# Nanobody variants against a YueH family protein

Target, a YueH family protein from the Terrabacteria group: MKIREYTEGTYAFQVYFQRLNDTMLIAIPDQFWSVEVAIDLTRSEINDTLLMQFFTFNDEEEAQKLANVVTNWFETILKEND

Starting nanobody (VHH): QWQLVESGGGLVQAGGSLRLSCTASGFTFILEQVAWYRQTAGNEREWVAFITLEGKTLYAKSVKGRFTISRDNAKNTVYLQMNSLKPEDTAVYYCATLVKDGETGVIFIYWGQGTPVTVSS

Computed backbone of the complex, before any changes:
């Protein structure tokens, strides 16, 4: 399991990543949110999926920022292959 | 079996308008999160607009103020109203929806077949 901290001004929360076979579990417990995403999606598919999900509980600017950051972590964590 | 069907594409002069529709057909499927994409030859699909089940909307910068996404849940249909069309809006337009598997929680993206839009100068 990999953990990354998202910060926005004075705001912070943890994002959890766990690789399962062909998917990545991503969880944000502070937002009561989680999803499993296939690891073979393109970067743009991952970003768009996360954006669509985050927009349900964030405003436009926050959803776009969070989606970009989490997508970058997703790709980095896959490459680490720990 | 269900599918996404886009319609409303065609040829229009610059400055004109078109309304695209995306309907889910099938026995039990209800559209929730829906996006419109567009694709030109030799390029990746480009996100254009997004709508949630509750009607919250998001637009790409290139179309903001000109395009409006909306939905009619009674008809299980999502619309893209395209105004002030420009030649650079010429593309094949696709609708896409996210589906979360109820057993696994895995999210899949389902695509329509596409509807071509041509904007002449």
């Amino acid at each position: 399991m990999k953990i990354r901290e998202y910060t926005e001004g004075t705001y912070a929360f943890q994002v959890y990543f766990q690789r399962l076979n062909d998917t990545m579990l991503i969880a944000i417990p502070d937002q009561f949110w989680s999803v499993e995403v296939a690891i073979d999606l393109t970067r743009s598919e991952i970003n768009d999926t996360l954006l669509m999900q985050f927009f349900t509980f964030n405003d436009e600017e926050e959803a776009q920022k969070l989606a970009n950051v989490v997508t970058n972590w997703f790709e980095t964590i896959l490459k680490e292959n720990d | 079996q269900w599918q996404l069907v886009e319609s409303g594409g065609g040829l229009v002069q610059a400055g004109g308008s078109l309304r695209l529709s995306c309907t889910a057909s099938g026995f039990t499927f209800i559209l929730e999160q829906v996006a419109w994409y567009r694709q030109t030859a030799g390029n990746e699909r480009e996100w254009v607009a997004f709508i949630t089940l509750e009607g919250k909307t998001l637009y790409a910068k290139s179309v903001k103020g000109r395009f409006t996404i909306s939905r009619d849940n009674a008809k299980n249909t999502v619309y893209l109203q395209m105004n002030s069309l420009k030649p650079e809006d010429t593309a094949v337009y696709y609708c896409a929806t996210l589906v979360k598997d109820g057993e696994t929680g895995v999210i899949f993206i389902y695509w329509g077949q596409g509807t071509p839009v041509t904007v002449s100068s």

The site combined a helical surface of the target, including Asp48, Thr49, Met52, Phe55 and Glu60, with a strand carrying Val35, Glu36 and Val37. All structures and binding outcomes here were computed, and none was measured experimentally.

Each candidate was compared with the parent sequence, the best design up to that point. Swaps are always in the binder, and numbering is sequential along each chain rather than by an antibody scheme.

## 1. Glu54→Phe and Gly102→Pro

Glu54→Phe in CDR2 and Gly102→Pro in CDR3 were together predicted to strengthen binding greatly, and both were carried forward. Neither position touched the target consistently, before or after. Elsewhere, binder Trp47 gained packing on target Phe55 and Glu60, while several CDR2 contacts lapsed. Proline may have stiffened its loop, and removing a glutamate may have suited the acidic target, but neither swap was tested alone.

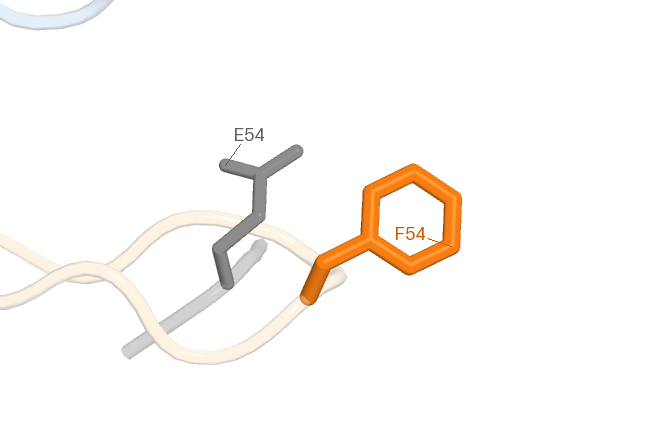
Glu54→Phe, with no target residue near enough to draw; close-ups show the old side chain in gray, the new in orange and any target residues in blue. Dashes in these pictures mark polar contacts in a single prediction; the text counts only contacts that most of the models share.

## 2. Val34→Met

Val34→Met in CDR1 was predicted to be neutral, so the parent sequence stayed. Valine had only grazed target Met52, and methionine made no lasting contact. Gains and losses elsewhere in the interface apparently balanced out.

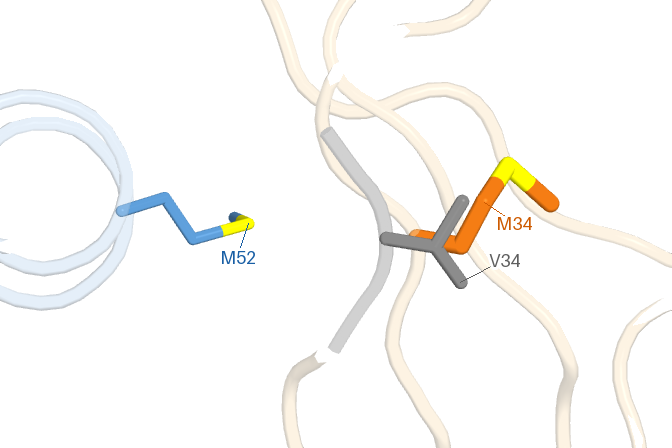
Val34→Met beside target Met52.

## 3. Phe50→Ala and Ile109→Thr

The calculation disfavored Phe50→Ala in CDR2 with Ile109→Thr in CDR3, and the pair was dropped. Alanine still touched target Phe55 but no longer reached Met52. Threonine traded packing on target Asp48 and Met52 for a hydrogen bond to Thr49. Both swaps took nonpolar cover from the methionine, which may have cost more than the new bond repaid.

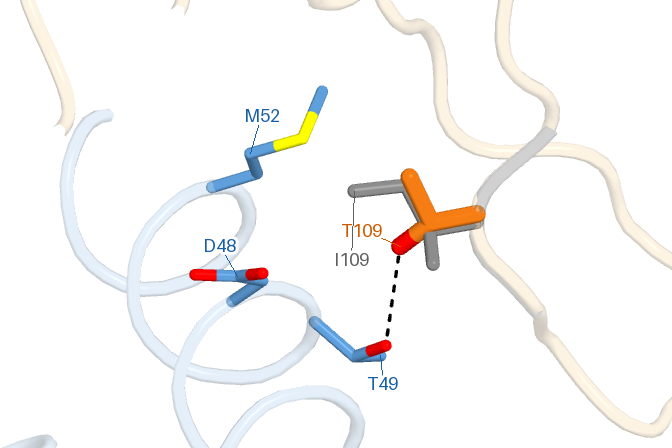
Ile109→Thr with target Asp48, Thr49 and Met52.

## 4. Phe50→Asp and Ile107→Leu

Phe50→Asp with Ile107→Leu in CDR3 was computed to be highly unfavorable and was discarded. Leucine preserved the contacts of isoleucine. Aspartate lost touch with target Met52, and the hydrogen bond from binder Tyr37 to target Asp48 disappeared. Putting a charge against a hydrophobic patch seemed the likelier cause, although the swaps were not separated.

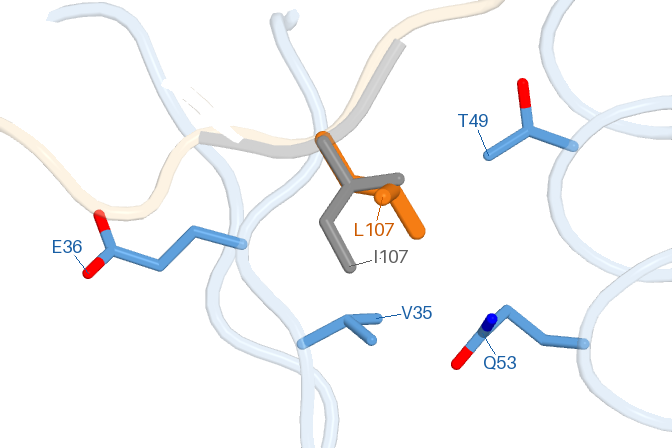
Ile107→Leu with target Val35, Glu36, Thr49 and Gln53.

## 5. Val34→Leu

Val34→Leu left predicted binding about the same and was not adopted. Like methionine, leucine formed no persistent target contact, suggesting that extra hydrophobic bulk here had little to engage.

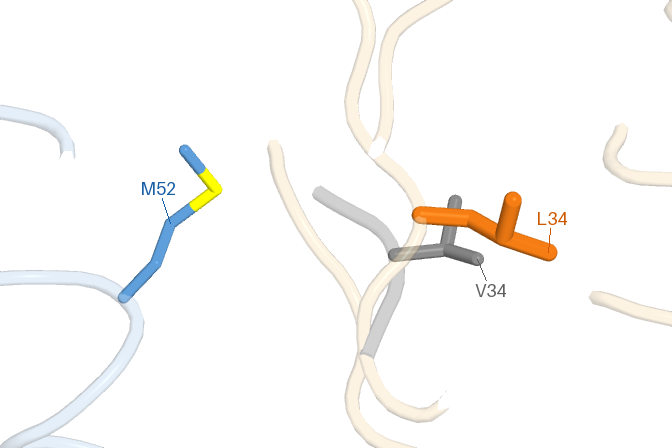
Val34→Leu beside target Met52.

## 6. Leu58→Phe and Val106→Lys

For Leu58→Phe in CDR2 with Val106→Lys in CDR3, the predicted effect was strongly negative, and neither was kept. Phenylalanine retained leucine's partners, while lysine left target Glu36 and Val37 for Thr23 and a salt bridge with Asp22. Binder Lys56 lost its hydrogen bonds to the target backbone, and binder Ile107 lost its backbone bond to target Glu36. The salt bridge evidently did not compensate.

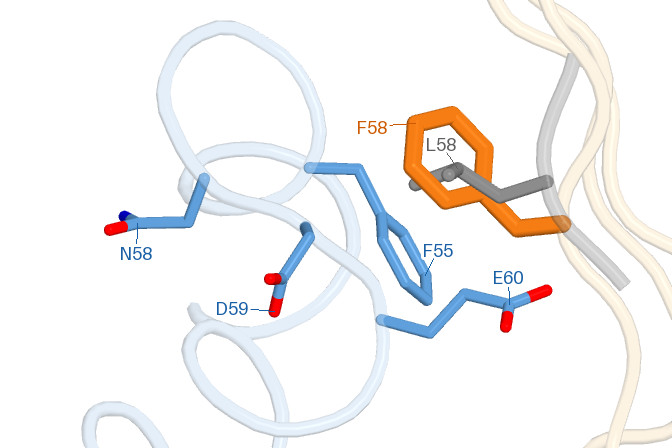
Leu58→Phe with target Phe55, Asn58, Asp59 and Glu60.

## 7. Lys100→Glu and Ile107→Thr

The CDR3 swaps Lys100→Glu and Ile107→Thr were favored by the calculation and entered the parent sequence. Position 100 had no stable target contact on either side of this comparison. Threonine, β-branched like isoleucine, kept the packing on target Val35 and the backbone bond to Glu36, but gave up Thr49 and Gln53. These contacts did not explain the gain.

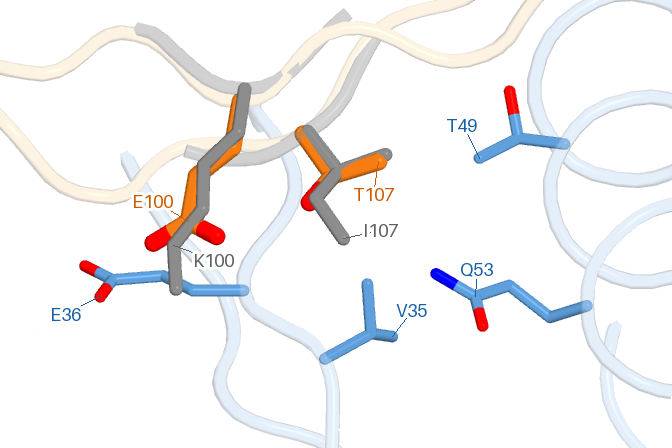
Ile107→Thr and Lys100→Glu with target Val35, Glu36, Thr49 and Gln53.

## 8. Lys56→Leu

Lys56→Leu in CDR2 was predicted to weaken binding, so lysine stayed. Its amino group had donated hydrogen bonds to the backbone of target Phe55 and Asn58. Leucine has no side-chain donor and only brushed target Phe55 and Thr56, which probably accounted for the loss.

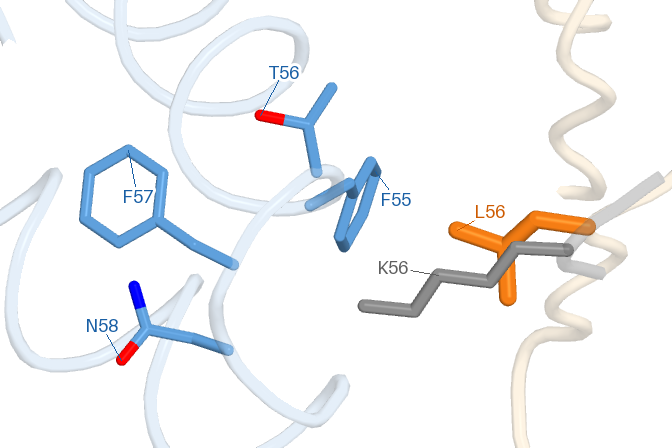
Lys56→Leu with target Phe55, Thr56, Phe57 and Asn58.

## 9. Ala96→Leu

Ala96→Leu in CDR3 made no appreciable difference to the prediction and was set aside. Leucine packed against target Met52, which alanine had scarcely reached, but binder Ile109 lost its contact with that residue. One hydrophobic partner may simply have replaced another.

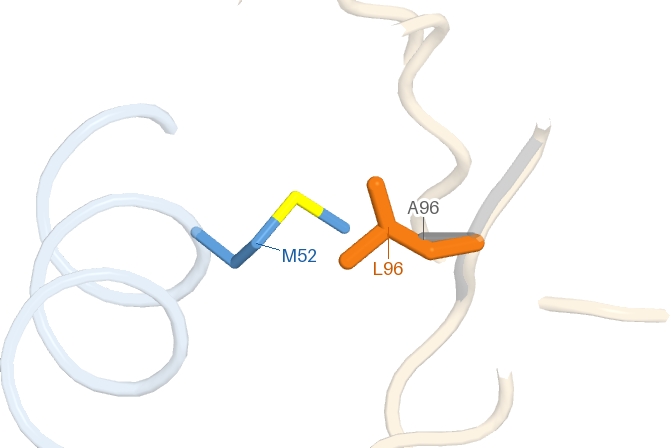
Ala96→Leu beside target Met52.

## 10. Leu58→Phe and Val106→Leu

Pairing Leu58→Phe with Val106→Leu was predicted to be severely deleterious, and the parent sequence stood. Both positions kept their partners, and binder Leu106 added target Thr23. However, binder Lys56 again lost both hydrogen bonds to the target backbone. This recurrence suggested that a ring at binder position 58 disturbed the nearby lysine, though Leu58→Phe was never tried alone.

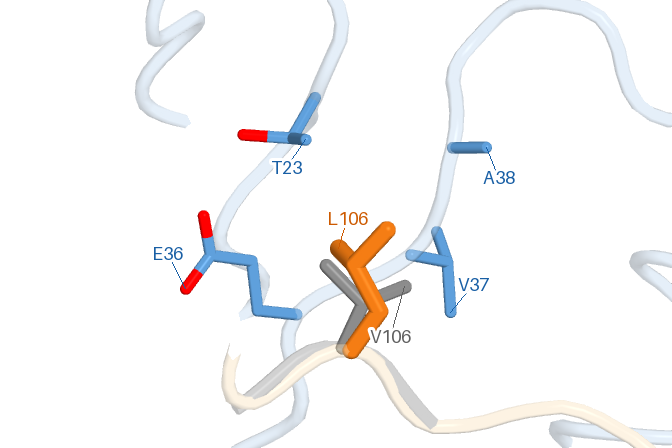
Val106→Leu with target Thr23, Glu36, Val37 and Ala38.

## 11. Ile109→Trp

Ile109→Trp was computed to be unfavorable and was not retained. In this parent sequence, isoleucine packed only against target Met52. Tryptophan added target Asp48 and Thr49, with a hydrogen bond to the latter. The contacts alone did not explain the result; the large ring may have been hard to accommodate.

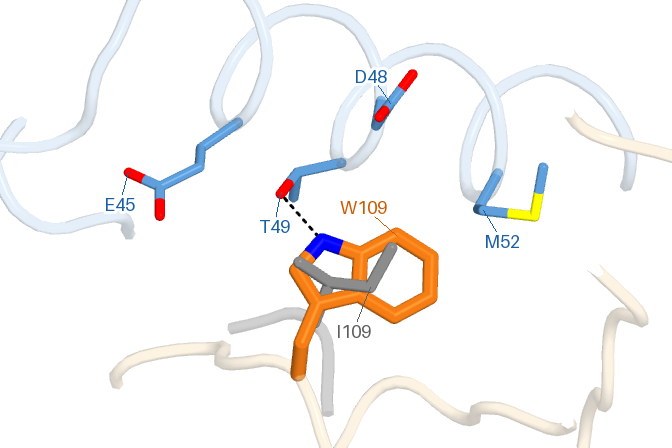
Ile109→Trp with target Glu45, Asp48, Thr49 and Met52.

## 12. Gln33→Asn

The predicted effect of Gln33→Asn in CDR1 was positive, and this candidate became the parent sequence. Glutamine had rested against target Thr56, whereas the shorter asparagine only skimmed Met52 and Thr56. Binder Phe50 now reached target Thr56, while binder Ile109 lost target Met52. The smaller amide may have left room for the aromatic ring to settle against the helix.

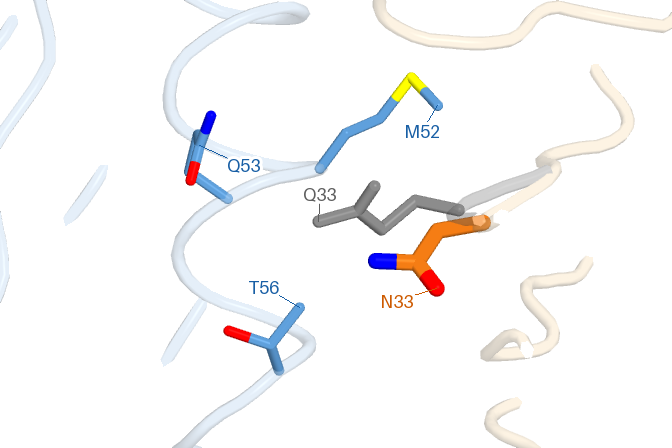
Gln33→Asn with target Met52, Gln53 and Thr56.

## 13. Lys56→Asn and Thr104→Asn

Lys56→Asn with Thr104→Asn in CDR3 was strongly disfavored by the calculation and was dropped. The binder could not be placed reliably, so its new contacts were unknown. Threonine had hardly touched target Glu36, whereas lysine had bonded to the target backbone, making lost reach at binder position 56 the more plausible cause.

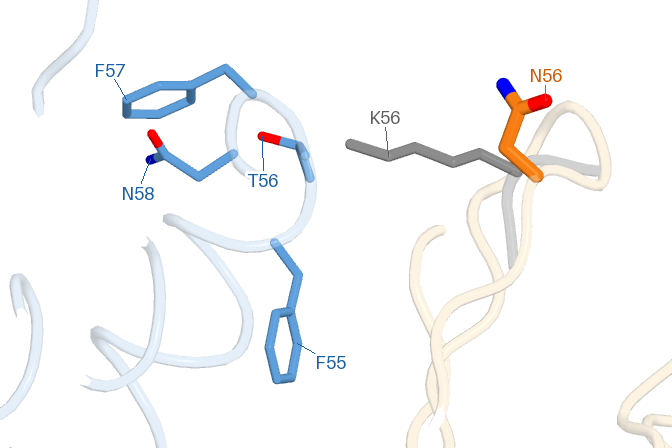
Lys56→Asn, laid onto the parent sequence's pose, with target Phe55, Thr56, Phe57 and Asn58.

## 14. Thr104→Ile

Thr104→Ile was computed to be neutral and was not carried forward. Both side chains made only glancing contact with target Glu36, consistent with a peripheral position where polarity mattered little.

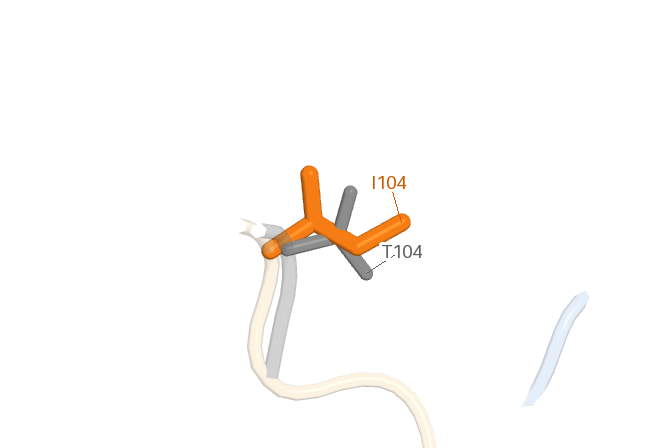
Thr104→Ile, with no target residue near enough to draw.

## 15. Phe29→Tyr and Ile109→Leu

With Phe29→Tyr in CDR1 and Ile109→Leu, predicted binding was essentially unchanged, and the parent sequence remained. Neither aromatic residue engaged the target steadily. Isoleucine's packing on target Asp48 and Thr49 gave way to light contacts with Glu45, Asp48, Thr49 and Met52. Leucine's similar size and nonpolar character may have made it an adequate substitute.

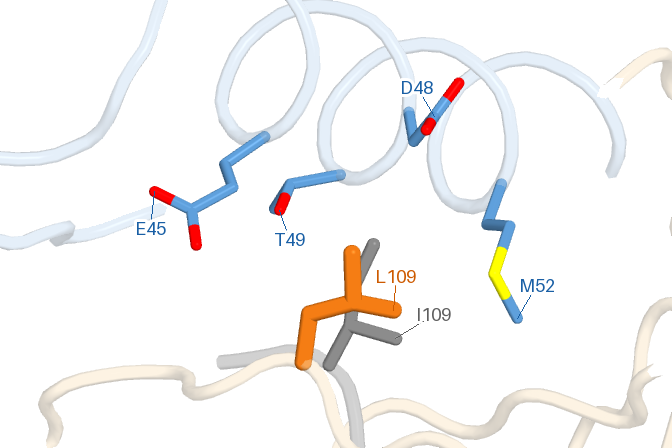
Ile109→Leu with target Glu45, Asp48, Thr49 and Met52.

## 16. Ile109→Asn

Ile109→Asn was predicted to be deleterious, so isoleucine stayed. Asparagine lightly touched the same four target residues as leucine had. Binder Trp111 gained packing on target Asp48, but binder Phe50 lost target Thr56. The contrast with leucine suggested a preference for a nonpolar side chain here.

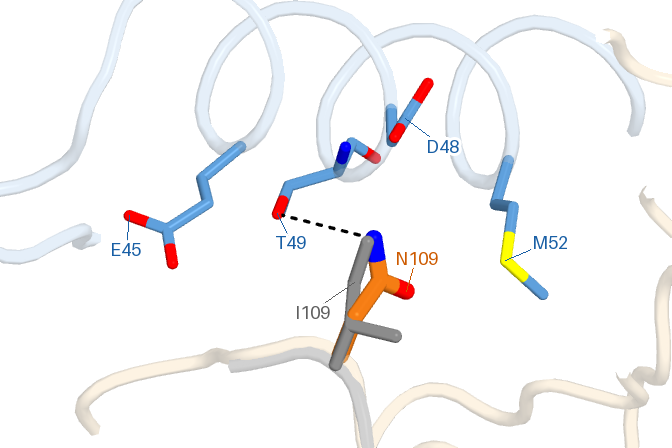
Ile109→Asn with target Glu45, Asp48, Thr49 and Met52.

## 17. Ala35→Gly and Phe50→Trp

Ala35→Gly in CDR1 with Phe50→Trp was predicted to weaken binding sharply and was discarded. Glycine lost alanine's contact with target Met52. Tryptophan kept target Met52 but lost Phe55 and Thr56, and binder Ile109 came off target Thr49. The missing methyl group, a poorly fitting ring or both could have been responsible.

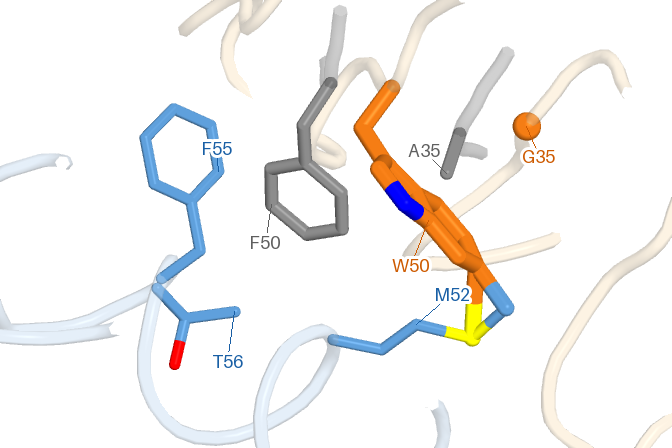
Phe50→Trp and Ala35→Gly with target Met52, Phe55 and Thr56.

## 18. Leu58→Asn

The calculation disfavored Leu58→Asn, and leucine was retained. Asparagine still lay against target Phe55 and Glu60, but binder Lys56 lost its hydrogen bond to the backbone of target Asn58. As with phenylalanine, replacing this leucine seemed to unsettle the lysine, and an amide was probably a poorer partner for the target's ring.

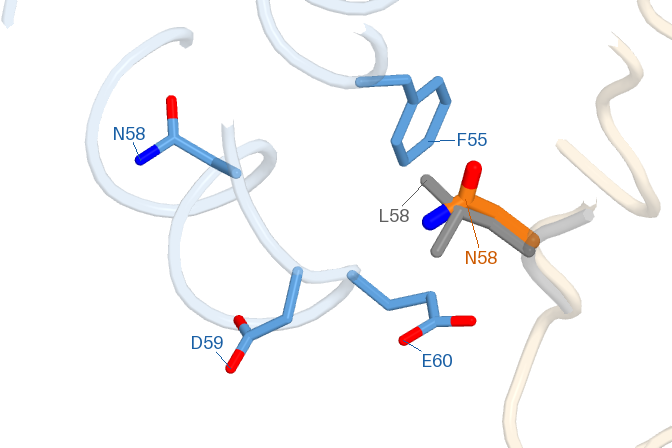
Leu58→Asn with target Phe55, Asn58, Asp59 and Glu60.

## 19. Leu98→Gly and Gly105→Glu

Leu98→Gly and Gly105→Glu, both in CDR3, had a large negative predicted effect and were not kept. No dependable binding geometry emerged. Leucine had packed against target Thr49, Met52 and Gln53, while binder Gly105 had just reached target Glu36. Lost packing, repulsion between glutamates or an altered loop shape could each have contributed.

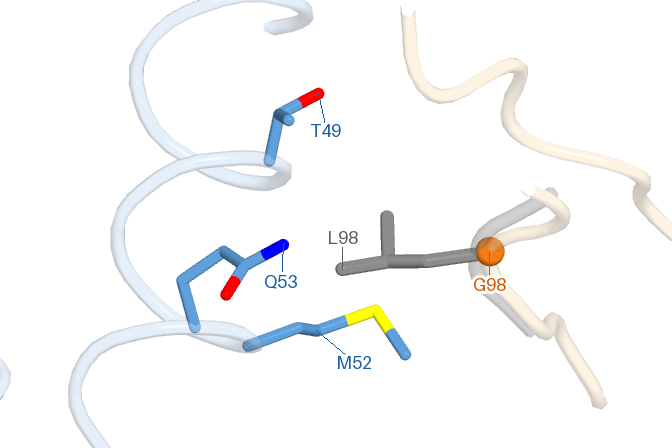
Leu98→Gly, laid onto the parent sequence's pose, with target Thr49, Met52 and Gln53.

## The best design

Candidate 12 was the best overall, with a confidently modelled interface and far stronger predicted binding than the start. It carried Gln33→Asn, Glu54→Phe, Lys100→Glu, Gly102→Pro and Ile107→Thr.

Final sequence: QWQLVESGGGLVQAGGSLRLSCTASGFTFILENVAWYRQTAGNEREWVAFITLFGKTLYAKSVKGRFTISRDNAKNTVYLQMNSLKPEDTAVYYCATLVEDPETGVTFIYWGQGTPVTVSS

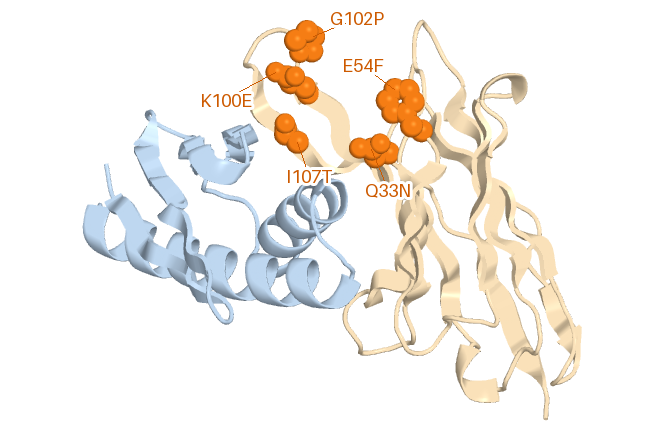
The whole final complex, with the target in pale blue, the binder in pale orange and the side chains that differ from the start as orange spheres.

## What this target wants from a binder

The predictions favored closely fitted nonpolar cover on the target helix around Met52 and Phe55, supplied by binder Ala35, Trp47, Phe50, Leu58 and Leu98. Binder position 109 did best with a medium aliphatic side chain, isoleucine or leucine, and position 33 with asparagine over glutamine.

Polar contacts framed this patch. Binder Lys56 bonded to the backbone of target Phe55 and Asn58, apparently supported by binder Leu58. Binder Tyr37 hydrogen-bonded to target Asp48, and binder Lys64 formed a salt bridge with target Glu60, though neither was varied. At the target strand, the favored design used β-branched binder Val106 and Thr107, the latter bonding backbone to backbone with target Glu36. Binder Phe54, Glu100 and Pro102 made no steady contact and arrived in paired swaps, so their individual value remained unknown.

The predictions argued against removing the Lys56 amino group, replacing Leu58 with an aromatic or polar residue, and making position 109 polar or very large. Every candidate that replaced Phe50 or Leu98 also fared worse, always alongside a second swap. Added bulk or extra contacts did not by themselves improve predicted binding.